The target is bacterial peptide deformylase.

Target sequence: MLKIETGKDNEILRTVAPEVKTAELNEAIKLGKEMLKYIKNPKNGGVGLAAPQVGFSTRVIIVSLLKNREDDSFKTIIMINPEIIEHSENMLIDEEGCLSLPGQKGKVKRYESIKVNYIDEKKSKKTLVLSGLSARIVQHEIDHLNGILFIDYLT

Starting binder sequence: DDDDDDDDAGAVVLRVDAREIPRRDIWSIDEIYDIISEATGMSLEEVRKIDAIILENYEDEDGNDYTVLTFRDFLNRIIEVIVLDSR

Computed backbone of the complex, before any changes:
């Protein structure tokens, strides 16, 4: 079963993950499906997960698309090589926490809206425009792929 | 994968002719919001609160490009806005 990497100085969490190459897509999808099972298990919790958090330095994330924190009908998706290609000028401040930093919370400023490209579990290229909480979750998980933790913004 | 049709039971399909709007690249976030506002009659304030909009580009058999914008409205209905555009 997957194990969560923890600590602000954890080497895997601080490494920039390499892009998934075409030849690696099947392994990335397999990992993404394992991560999806992890996040959907109610005992594990969470609304997002990045591959470095489970010990794999690769650009795979799991994100839950939420309208608000009270949304219980959300859809959870796999994003391979996610890239923000456009963002709003407006930003929102809201609370964040992280499975890799237990007991830590803080207010983080994120873009209100983003446009994100990614490869899905069917190897299809996808584009989404996201806003609000869903946009925040994707920005948080992409930061993990770049070795950035939410606490880096708390000064 | 839950690929059943429960999401498009009663799906609303709207069409926008954007061929007269000049552009050279893909639609920006603001352009997408404007198109949805025009197609649906939603205010821009309401459109900016849509949590996720799927943007899919297609080419028909005649080589004409079009874009489909898919999202759930505040009544949880699937809305598809088909954007006829020029290349």
């Amino acid at each position: 079963m997957l194990k969560i990497e923890t600590g602000k100085d954890n080497e895997i969490l601080r490494t920039v993950a390499p892009e998934v190459k075409t030849a690696e897509l099947n392994e990335a999808i397999k990992l993404g499906k394992e991560m999806l099972k992890y996040i959907k298990n109610p005992k594990n919790g969470g609304v997002g997960l990045a591959a470095p958090q489970v010990g794999f330095s690769t650009r795979v994330i799991i994100v839950s698309l939420l309208k608000n924190r009270e949304d219980d009908s959300f859809k959870t998706i796999i994003m391979i090589n996610p890239e923000i290609i456009e963002h709003s000028e407006n930003m929102l401040i809201d609370e964040e926490g992280c499975l890799s930093l237990p007991g830590q919370k803080g207010k983080v400023k994120r873009y209100e809206s983003i446009k994100v490209n990614y490869i899905d579990e069917k190897k299809s290229k996808k584009t989404l425009v996201l806003s609000g909480l869903s946009a925040r979750i994707v920005q948080h998980e992409i930061d993990h792929l770049n070795g950035i933790l939410f606490i880096d913004y708390l000064t | 994968d839950d690929d059943d049709d429960d999401d498009d039971a009663g799906a609303v399909v709207l069409r926008v002719d954007a061929r007269e709007i000049p552009r050279r690249d893909i639609w920006s976030i603001d352009e997408i919001y404007d198109i949805i506002s025009e197609a649906t009659g939603m205010s821009l304030e309401e459109v900016r609160k849509i949590d996720a909009i799927i943007l899919e580009n297609y080419e028909d058999e005649d080589g004409n490009d079009y874009t489909v914008l898919t999202f759930r409205d505040f009544l949880n209905r699937i809305i598809e806005v088909i954007v006829l555009d020029s290349r």

Every structure and binding effect described here is a computer prediction, not a measurement.

The starting minibinder is our first template. Its loop residues Ile26 and Ser28 only brush the target, near Lys115. Is Ile26Tyr/Ser28Lys predicted to be favourable or unfavourable for binding?

Result: Neither; it looks neutral, so the template stays. Tyr26 remains peripheral, and although Lys28 settles against the target's Glu86, that contact seems to add little.

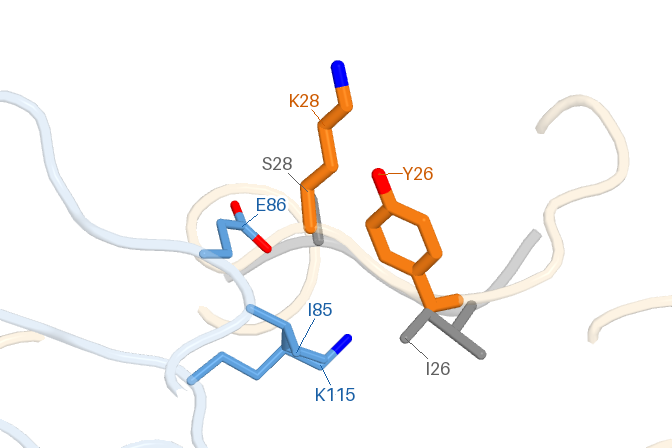
Ile26Tyr/Ser28Lys near the target's Ile85, Glu86 and Lys115, with old side chains gray, new ones orange and target residues blue. The close-ups each come from a single predicted structure, whose polar contacts are dashed; the text follows the consensus of the predictions, so the two can differ.

The binder's loop residue Asp51 makes a backbone hydrogen bond with the target's Ser131, while Ala52, on the second strand, grazes Leu65, Val129 and Leu130. Up, down, or flat: predicted binding after Asp51Pro/Ala52Val?

Result: Up, and this variant becomes the template. Pro51 keeps the bond and meets the target's Leu66 and Asn68, while Val52 nestles against Leu65, Leu128 and Leu130. Binder residues 72 to 74 also engage the target's Lys67–Glu70 loop, though Ile50 loses its bond to Ser131. Proline may stiffen the binder's loop and valine may bury more nonpolar surface, but their contributions cannot be separated.

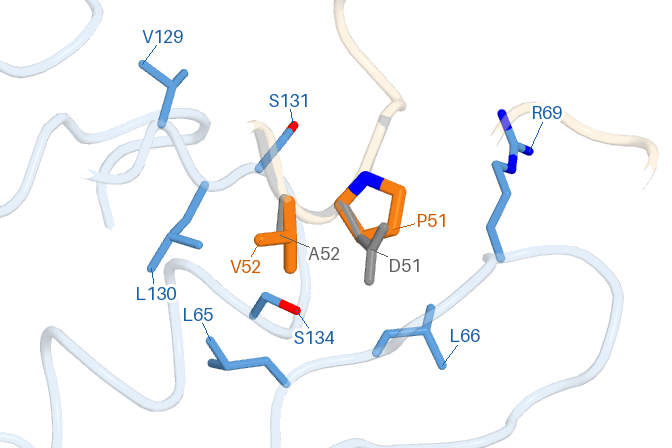
Asp51Pro/Ala52Val with the target's Leu65, Leu66, Leu130 and Ser131.

Ile29, on the binder's second helix, bonds to the target's Glu86 through backbone and sits among Glu86, His87, Ser113, Ile114, Lys115 and Val129. Pro51 rests on Leu66 and Asn68. Is the computed effect of Ile29Leu/Pro51Leu on affinity positive, negative, or null?

Result: Strongly negative. Leu29 loses Ile114 and Lys115, Leu51 keeps only its backbone bond, and the binder shifts, releasing the target's Lys67–Glu70 loop. Leucine is nonpolar too, so shape probably matters at one or both sites.

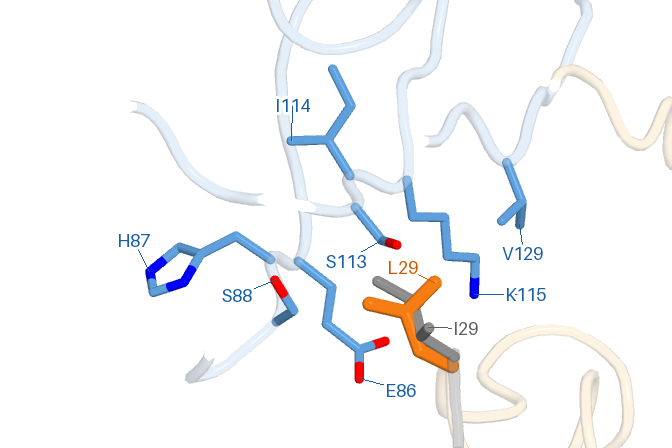
Ile29Leu among the target's Glu86, His87, Ile114, Lys115 and Val129.

Asp2, on the binder's first helix, has no stable partner. Lys49, on the third, lies against the target's Arg69 despite their shared positive charge. How would Asp2Lys/Lys49Gln change the modelled interaction?

Result: It likely wouldn't change it, and the template stays. Lys2 finds no partner either, and Gln49 still touches Arg69. Removing the like charge brings no evident benefit, perhaps because water already screens it.

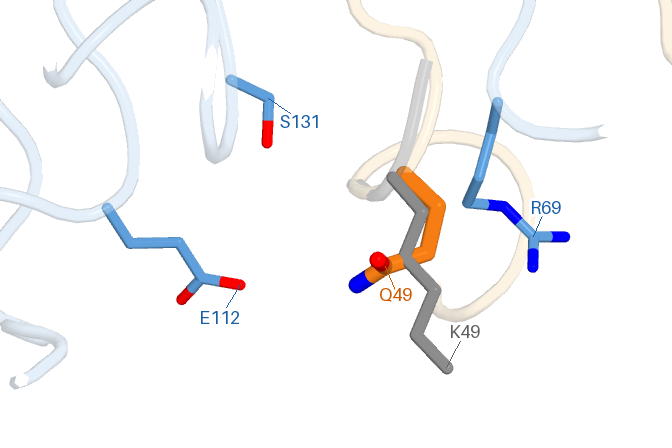
Lys49Gln with the target's Arg69, Glu112 and Ser131.

Near the unengaged Asp2, the binder's Asp4 forms a salt bridge with the target's Lys75. Does Asp2Trp/Asp4Tyr do anything to predicted binding at all?

Result: Not really, it's neutral, and neither mutation is kept. Trp2 reaches the target's Leu65 and Leu128, but Tyr4 loses the salt bridge, Val52 leaves Leu128, and Pro51 trades Leu66 and Asn68 for Lys67. Gains and losses may cancel.

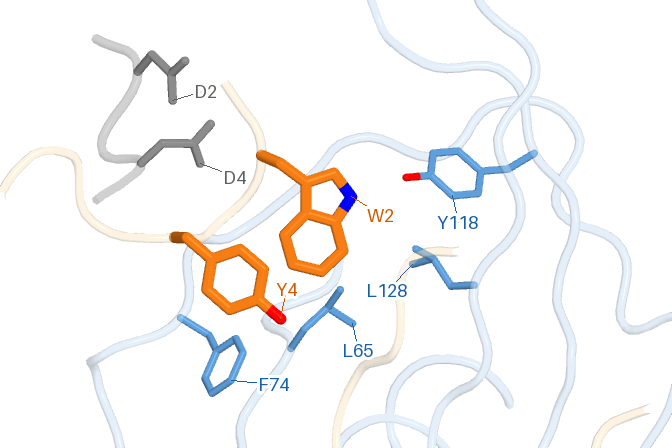
Asp2Trp/Asp4Tyr with the target's Leu65, Phe74, Tyr118 and Leu128, the old binder overlaid on the new pose.

The binder's Asp3 forms a salt bridge with the target's Lys40. Ile53, on the second strand, pairs backbones with the target's Val129 and leans on its side chain. Would you expect Asp3Val/Ile53Arg to be favourable or unfavourable for binding?

Result: Highly unfavourable in the prediction, which no longer places the binder reliably. A long, charged arginine plausibly suits the nonpolar Val129 poorly, though the missing Asp3 charge could contribute.

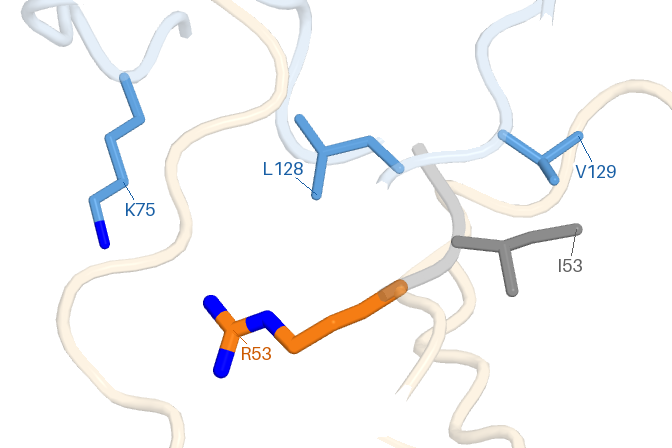
Ile53Arg overlaid on the earlier pose, with the target's Lys75, Leu128 and Val129.

In the current template, Ile26 has no lasting target contact, and Lys49 still lies against the target's Arg69. Does Ile26Asp/Lys49Arg send computed binding up, down, or leave it flat?

Result: Up, making this the new template. Asp26 just reaches the target's Lys115, Arg49 stays against Arg69, and the binder's Phe74 loosens from Glu70. Aspartate may offer a weak attraction to the lysine, and arginines can stack despite their charge, but the contacts do not clearly explain the gain.

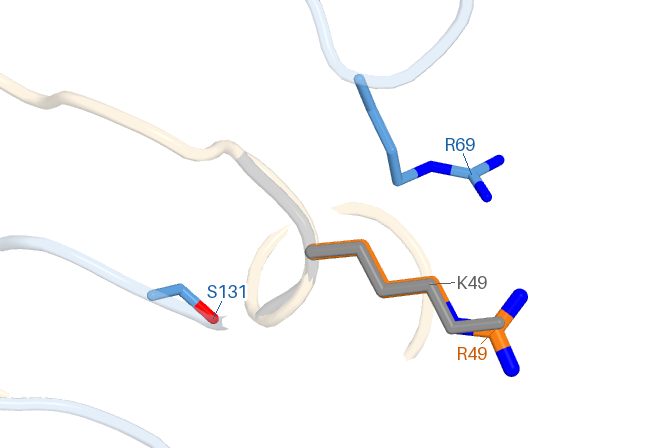
Lys49Arg with the target's Arg69 and Ser131.

The binder's Asp2 now skims the target's Lys75, and Asp30, on the second helix, skims Glu86. Is the predicted effect of Asp2Arg/Asp30Gln on affinity positive, negative, or null?

Result: Negative, so the template stands. Arg2 grazes the target's Lys67, Gln30 has no steady partner, and Ile50 regains its bond to Ser131. Added positive charge near lysines might hurt, but Lys2 was tolerated earlier, so the cause is uncertain.

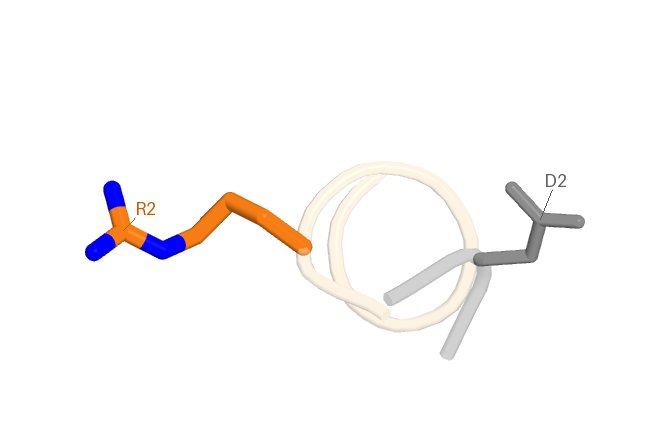
Asp2Arg, the old binder overlaid on the new pose, with no target residue close enough to draw.

Ile53 leans on the target's Val129, while the binder's loop residue Leu75 has no regular contact. How is Ile53Val/Leu75Ser expected to change the interaction?

Result: It would weaken it, according to the prediction. Val53 preserves the backbone pairing but loses the side-chain contact, and Ser75 merely brushes the target's Asn68. Valine, one carbon smaller, may be too short to cover Val129.

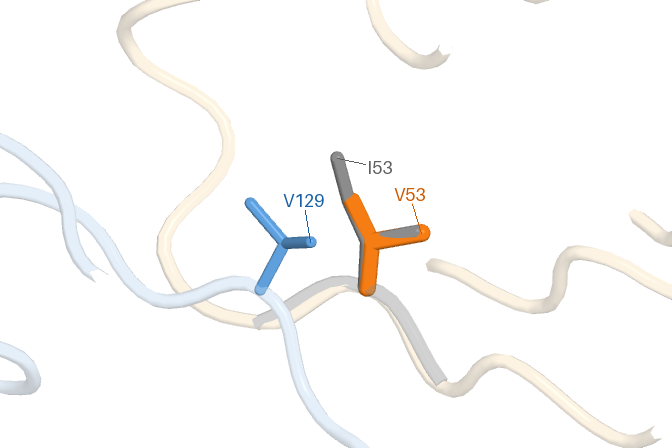
Ile53Val beside the target's Val129.

Ile29 occupies its site between the target's Glu86 and Val129, and Arg72, on the binder's third strand, lies along Lys67. Does Ile29Tyr/Arg72Lys do anything to modelled binding?

Result: Yes, it weakens it greatly. Tyr29 picks up the target's Ser88 but abandons Ile114, Lys115 and Val129. Lys72 loses Lys67, and Pro51 loses a contact with Arg69. The aromatic ring probably cannot sit where isoleucine does, though both mutations may cost something.

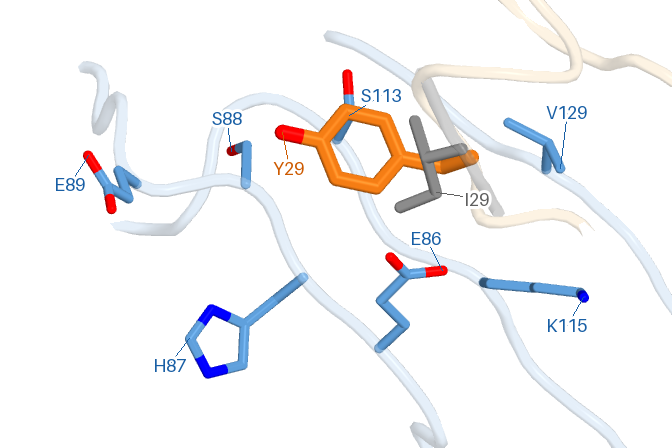
Ile29Tyr among the target's Glu86, His87, Ser88, Lys115 and Val129.

The binder's Val52 rests on the target's Leu65 and Leu130, while Asp2 lightly contacts Lys75. Is Asp2Trp/Val52Leu favourable or unfavourable for computed binding?

Result: Unfavourable. Trp2 lies against the target's Lys67 and Lys75, Leu52 exchanges Leu65 for Leu128, and Ile29 slips off Val129. Since Trp2 appeared in a neutral variant, leucine is the likelier cause, perhaps fitting less well than the compact, strand-favouring valine.

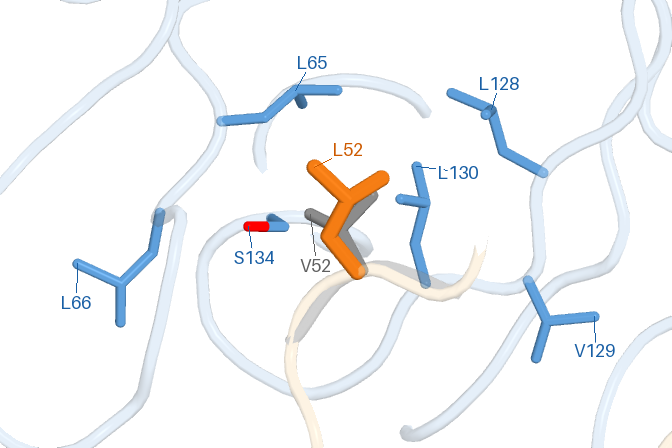
Val52Leu with the target's Leu65, Leu128, Val129 and Leu130.

The binder's Ile53 and Arg72 touch the target's Val129 and Lys67, respectively. Up, down, or flat: modelled binding after Ile53Leu/Arg72Gln?

Result: Down. Leu53 retains both the pairing and the side-chain contact, but Gln72 hardly reaches Lys67. Arg49 leaves the target's Arg69, and Pro51 swaps Asn68 for Lys67. A looser hold on this loop could explain the drop, although leucine's different branching may also matter.

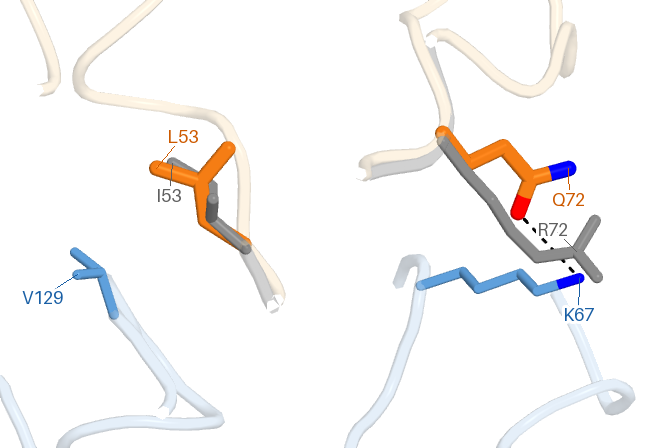
Ile53Leu/Arg72Gln with the target's Lys67 and Val129.

The binder's Asp26 sits at the fringe of the target's Lys115, and Ile32, on the second helix, at the fringe of Val129. Is the computed effect of Asp26Glu/Ile32Met on affinity positive, negative, or null?

Result: Negative. Met32 makes fuller contact with Val129, while Glu26 loses touch with Lys115. The shorter acid may be better placed, or flexible methionine may support the helix's fit less well; the contacts don't settle it.

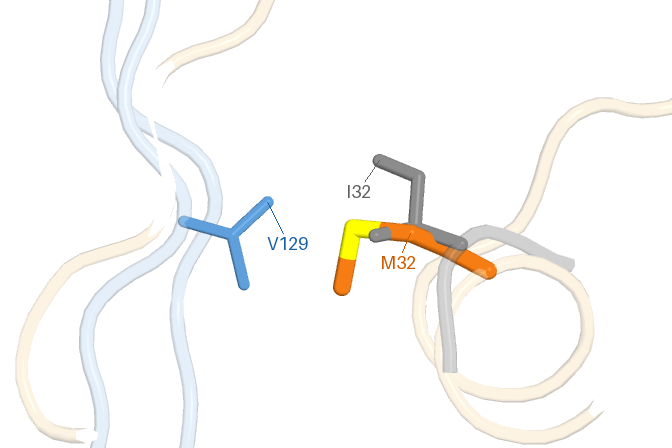
Ile32Met beside the target's Val129.

Arg48, on the binder's third helix, bonds to the target's Ser131 through backbone, and Pro51 lies against Leu66, Asn68 and Arg69. How would Arg48Met/Pro51Thr change the predicted interaction?

Result: It would weaken it. Both positions keep their Ser131 bonds, but Thr51 touches Lys67 in place of proline's partners. As with leucine here, losing the ring's fit against the target's loop is a plausible cause, though Met48 is not tested alone.

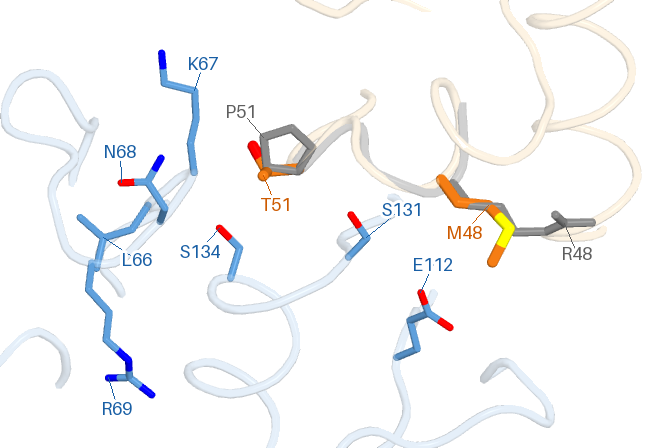
Arg48Met/Pro51Thr with the target's Leu66, Lys67, Asn68, Arg69 and Ser131.

One helical turn from Ile29 and its site around the target's Ile114, the binder's Tyr33 hydrogen-bonds to Ser113 and covers Val129. Does Ile29Val/Tyr33Phe do anything to predicted binding?

Result: Yes, it weakens it. Val29 loses Ser113, Lys115 and the bond to Glu86. Phe33 touches Ser113 and Val129 but has no hydroxyl for hydrogen bonding, and Pro51 leaves Asn68 and Arg69. Trimming either side chain could loosen the fit.

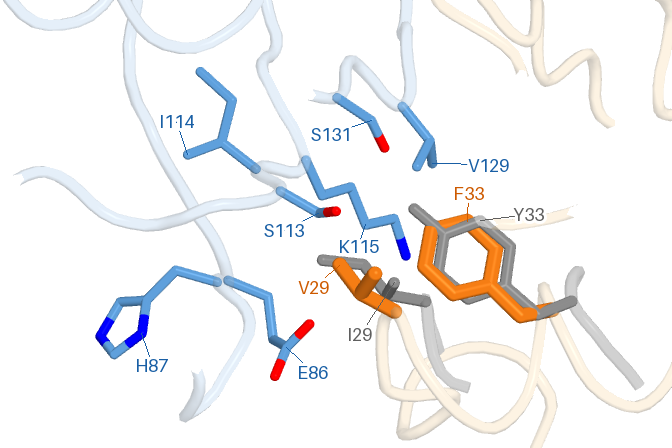
Ile29Val/Tyr33Phe with the target's Glu86, Ser113, Lys115 and Val129.

Leu55, on the binder's second strand, pairs backbones with the target's Thr127 and touches its side chain. The binder's loop residue Phe74 only grazes Asn68 and Glu70. Is Leu55Tyr/Phe74Thr predicted to be favourable or unfavourable for binding?

Result: Neither; it looks neutral, and the template stays. Tyr55 keeps the Thr127 contacts and adds Lys115, while Thr74 loses touch. Position 55 seems to have room for a ring.

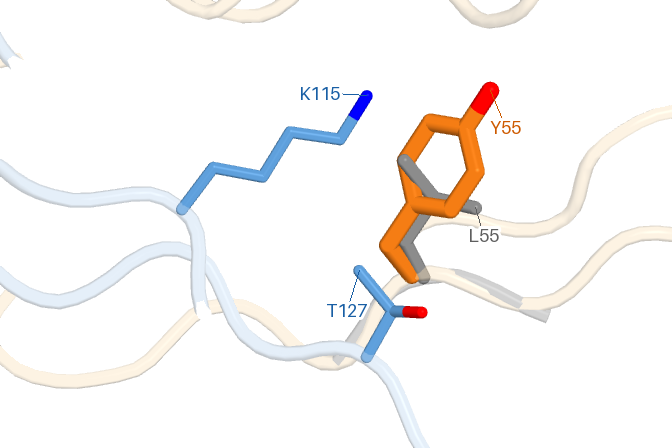
Leu55Tyr with the target's Lys115 and Thr127.

The binder's Arg49 lies against the target's Arg69, and Ile53 against Val129. Where does computed binding go after Arg49Lys/Ile53Thr: up, down, or flat?

Result: Down. Lys49 keeps the Arg69 contact, while Thr53, like valine before it, holds only the backbone pairing. A smaller, more polar side chain probably covers Val129 poorly, though undoing Lys49Arg may also count.

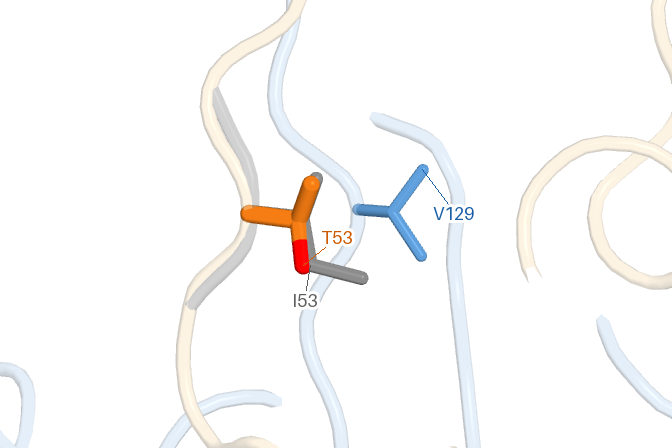
Ile53Thr beside the target's Val129.

Asp1, at the binder's tip, brushes the target's Lys40, while Ile29 reaches from Glu86 across to Lys115 and Val129. Is the modelled effect of Asp1Ser/Ile29Val on affinity positive, negative, or null?

Result: Negative. Ser1 has no steady contact, and Val29 keeps the Glu86 bond but loses Ser113, Ile114 and Lys115. Arg49 and Arg72 also loosen from the target's loop. Both variants with Val29 fare worse, suggesting that it underfills the site.

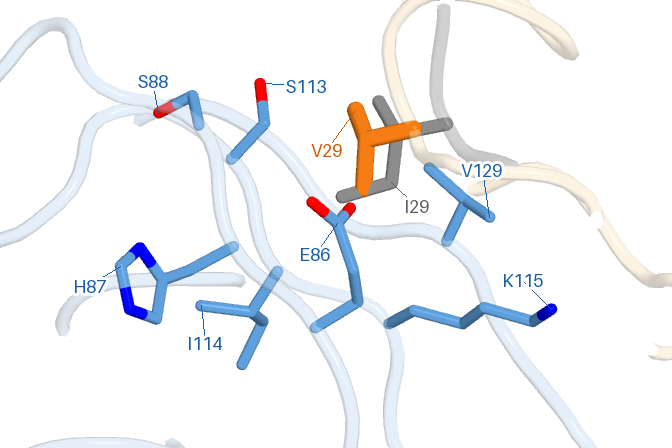
Ile29Val among the target's Glu86, Ser113, Ile114, Lys115 and Val129.

The best design overall carries Ile26Asp/Lys49Arg/Asp51Pro/Ala52Val. It has a confidently modelled interface and is predicted to bind far better than the starting binder.

Final binder sequence: DDDDDDDDAGAVVLRVDAREIPRRDDWSIDEIYDIISEATGMSLEEVRRIPVIILENYEDEDGNDYTVLTFRDFLNRIIEVIVLDSR

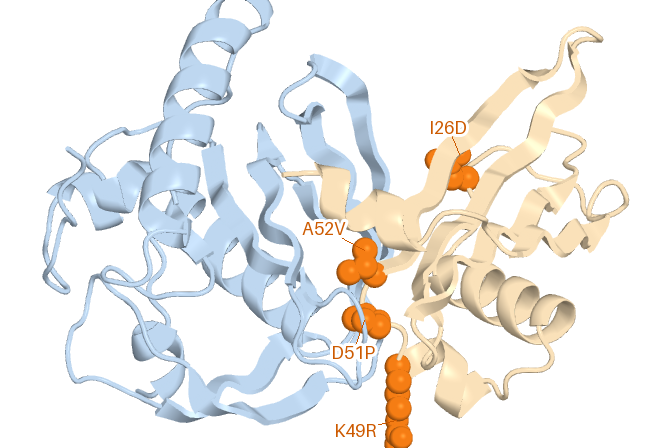
The final complex, with the target pale blue, the binder pale orange and side chains that differ from the start as orange spheres.

What does this target want from a binder? The predictions favour backbone hydrogen bonds from binder positions 51, 53 and 55 to the target's Ser131, Val129 and Thr127, backed by closely fitting nonpolar side chains. They prefer proline at 51 against the Leu66–Arg69 stretch, valine at 52 against Leu65 and Leu130, and isoleucine at 53 over Val129. Ile54 covers the target's Leu128, and position 55 accepts leucine or tyrosine.

On the binder's second helix, they favour isoleucine at 29, spanning the target's Glu86, His87, Ser113 to Lys115 and Val129, with Tyr33 bonding to Ser113. Around the edge, the best design has Asp26 near the target's Lys115, Arg49 against Arg69, Arg72 against Lys67, Asp73 bonded to Asn68, and Asp5 bridging Lys67 and Lys75. Mutations always came in pairs, so each individual preference is an inference.

The predictions argue against reshaping Ile29 or Ile53, even conservatively, and especially against leucine or tyrosine at 29 and arginine at 53. They also discourage replacing Pro51, enlarging Val52 or loosening the hold on the target's Lys67–Arg69 loop. Adding bulk at the margins, such as tryptophan at binder position 2, brings new contacts without a predicted gain in binding.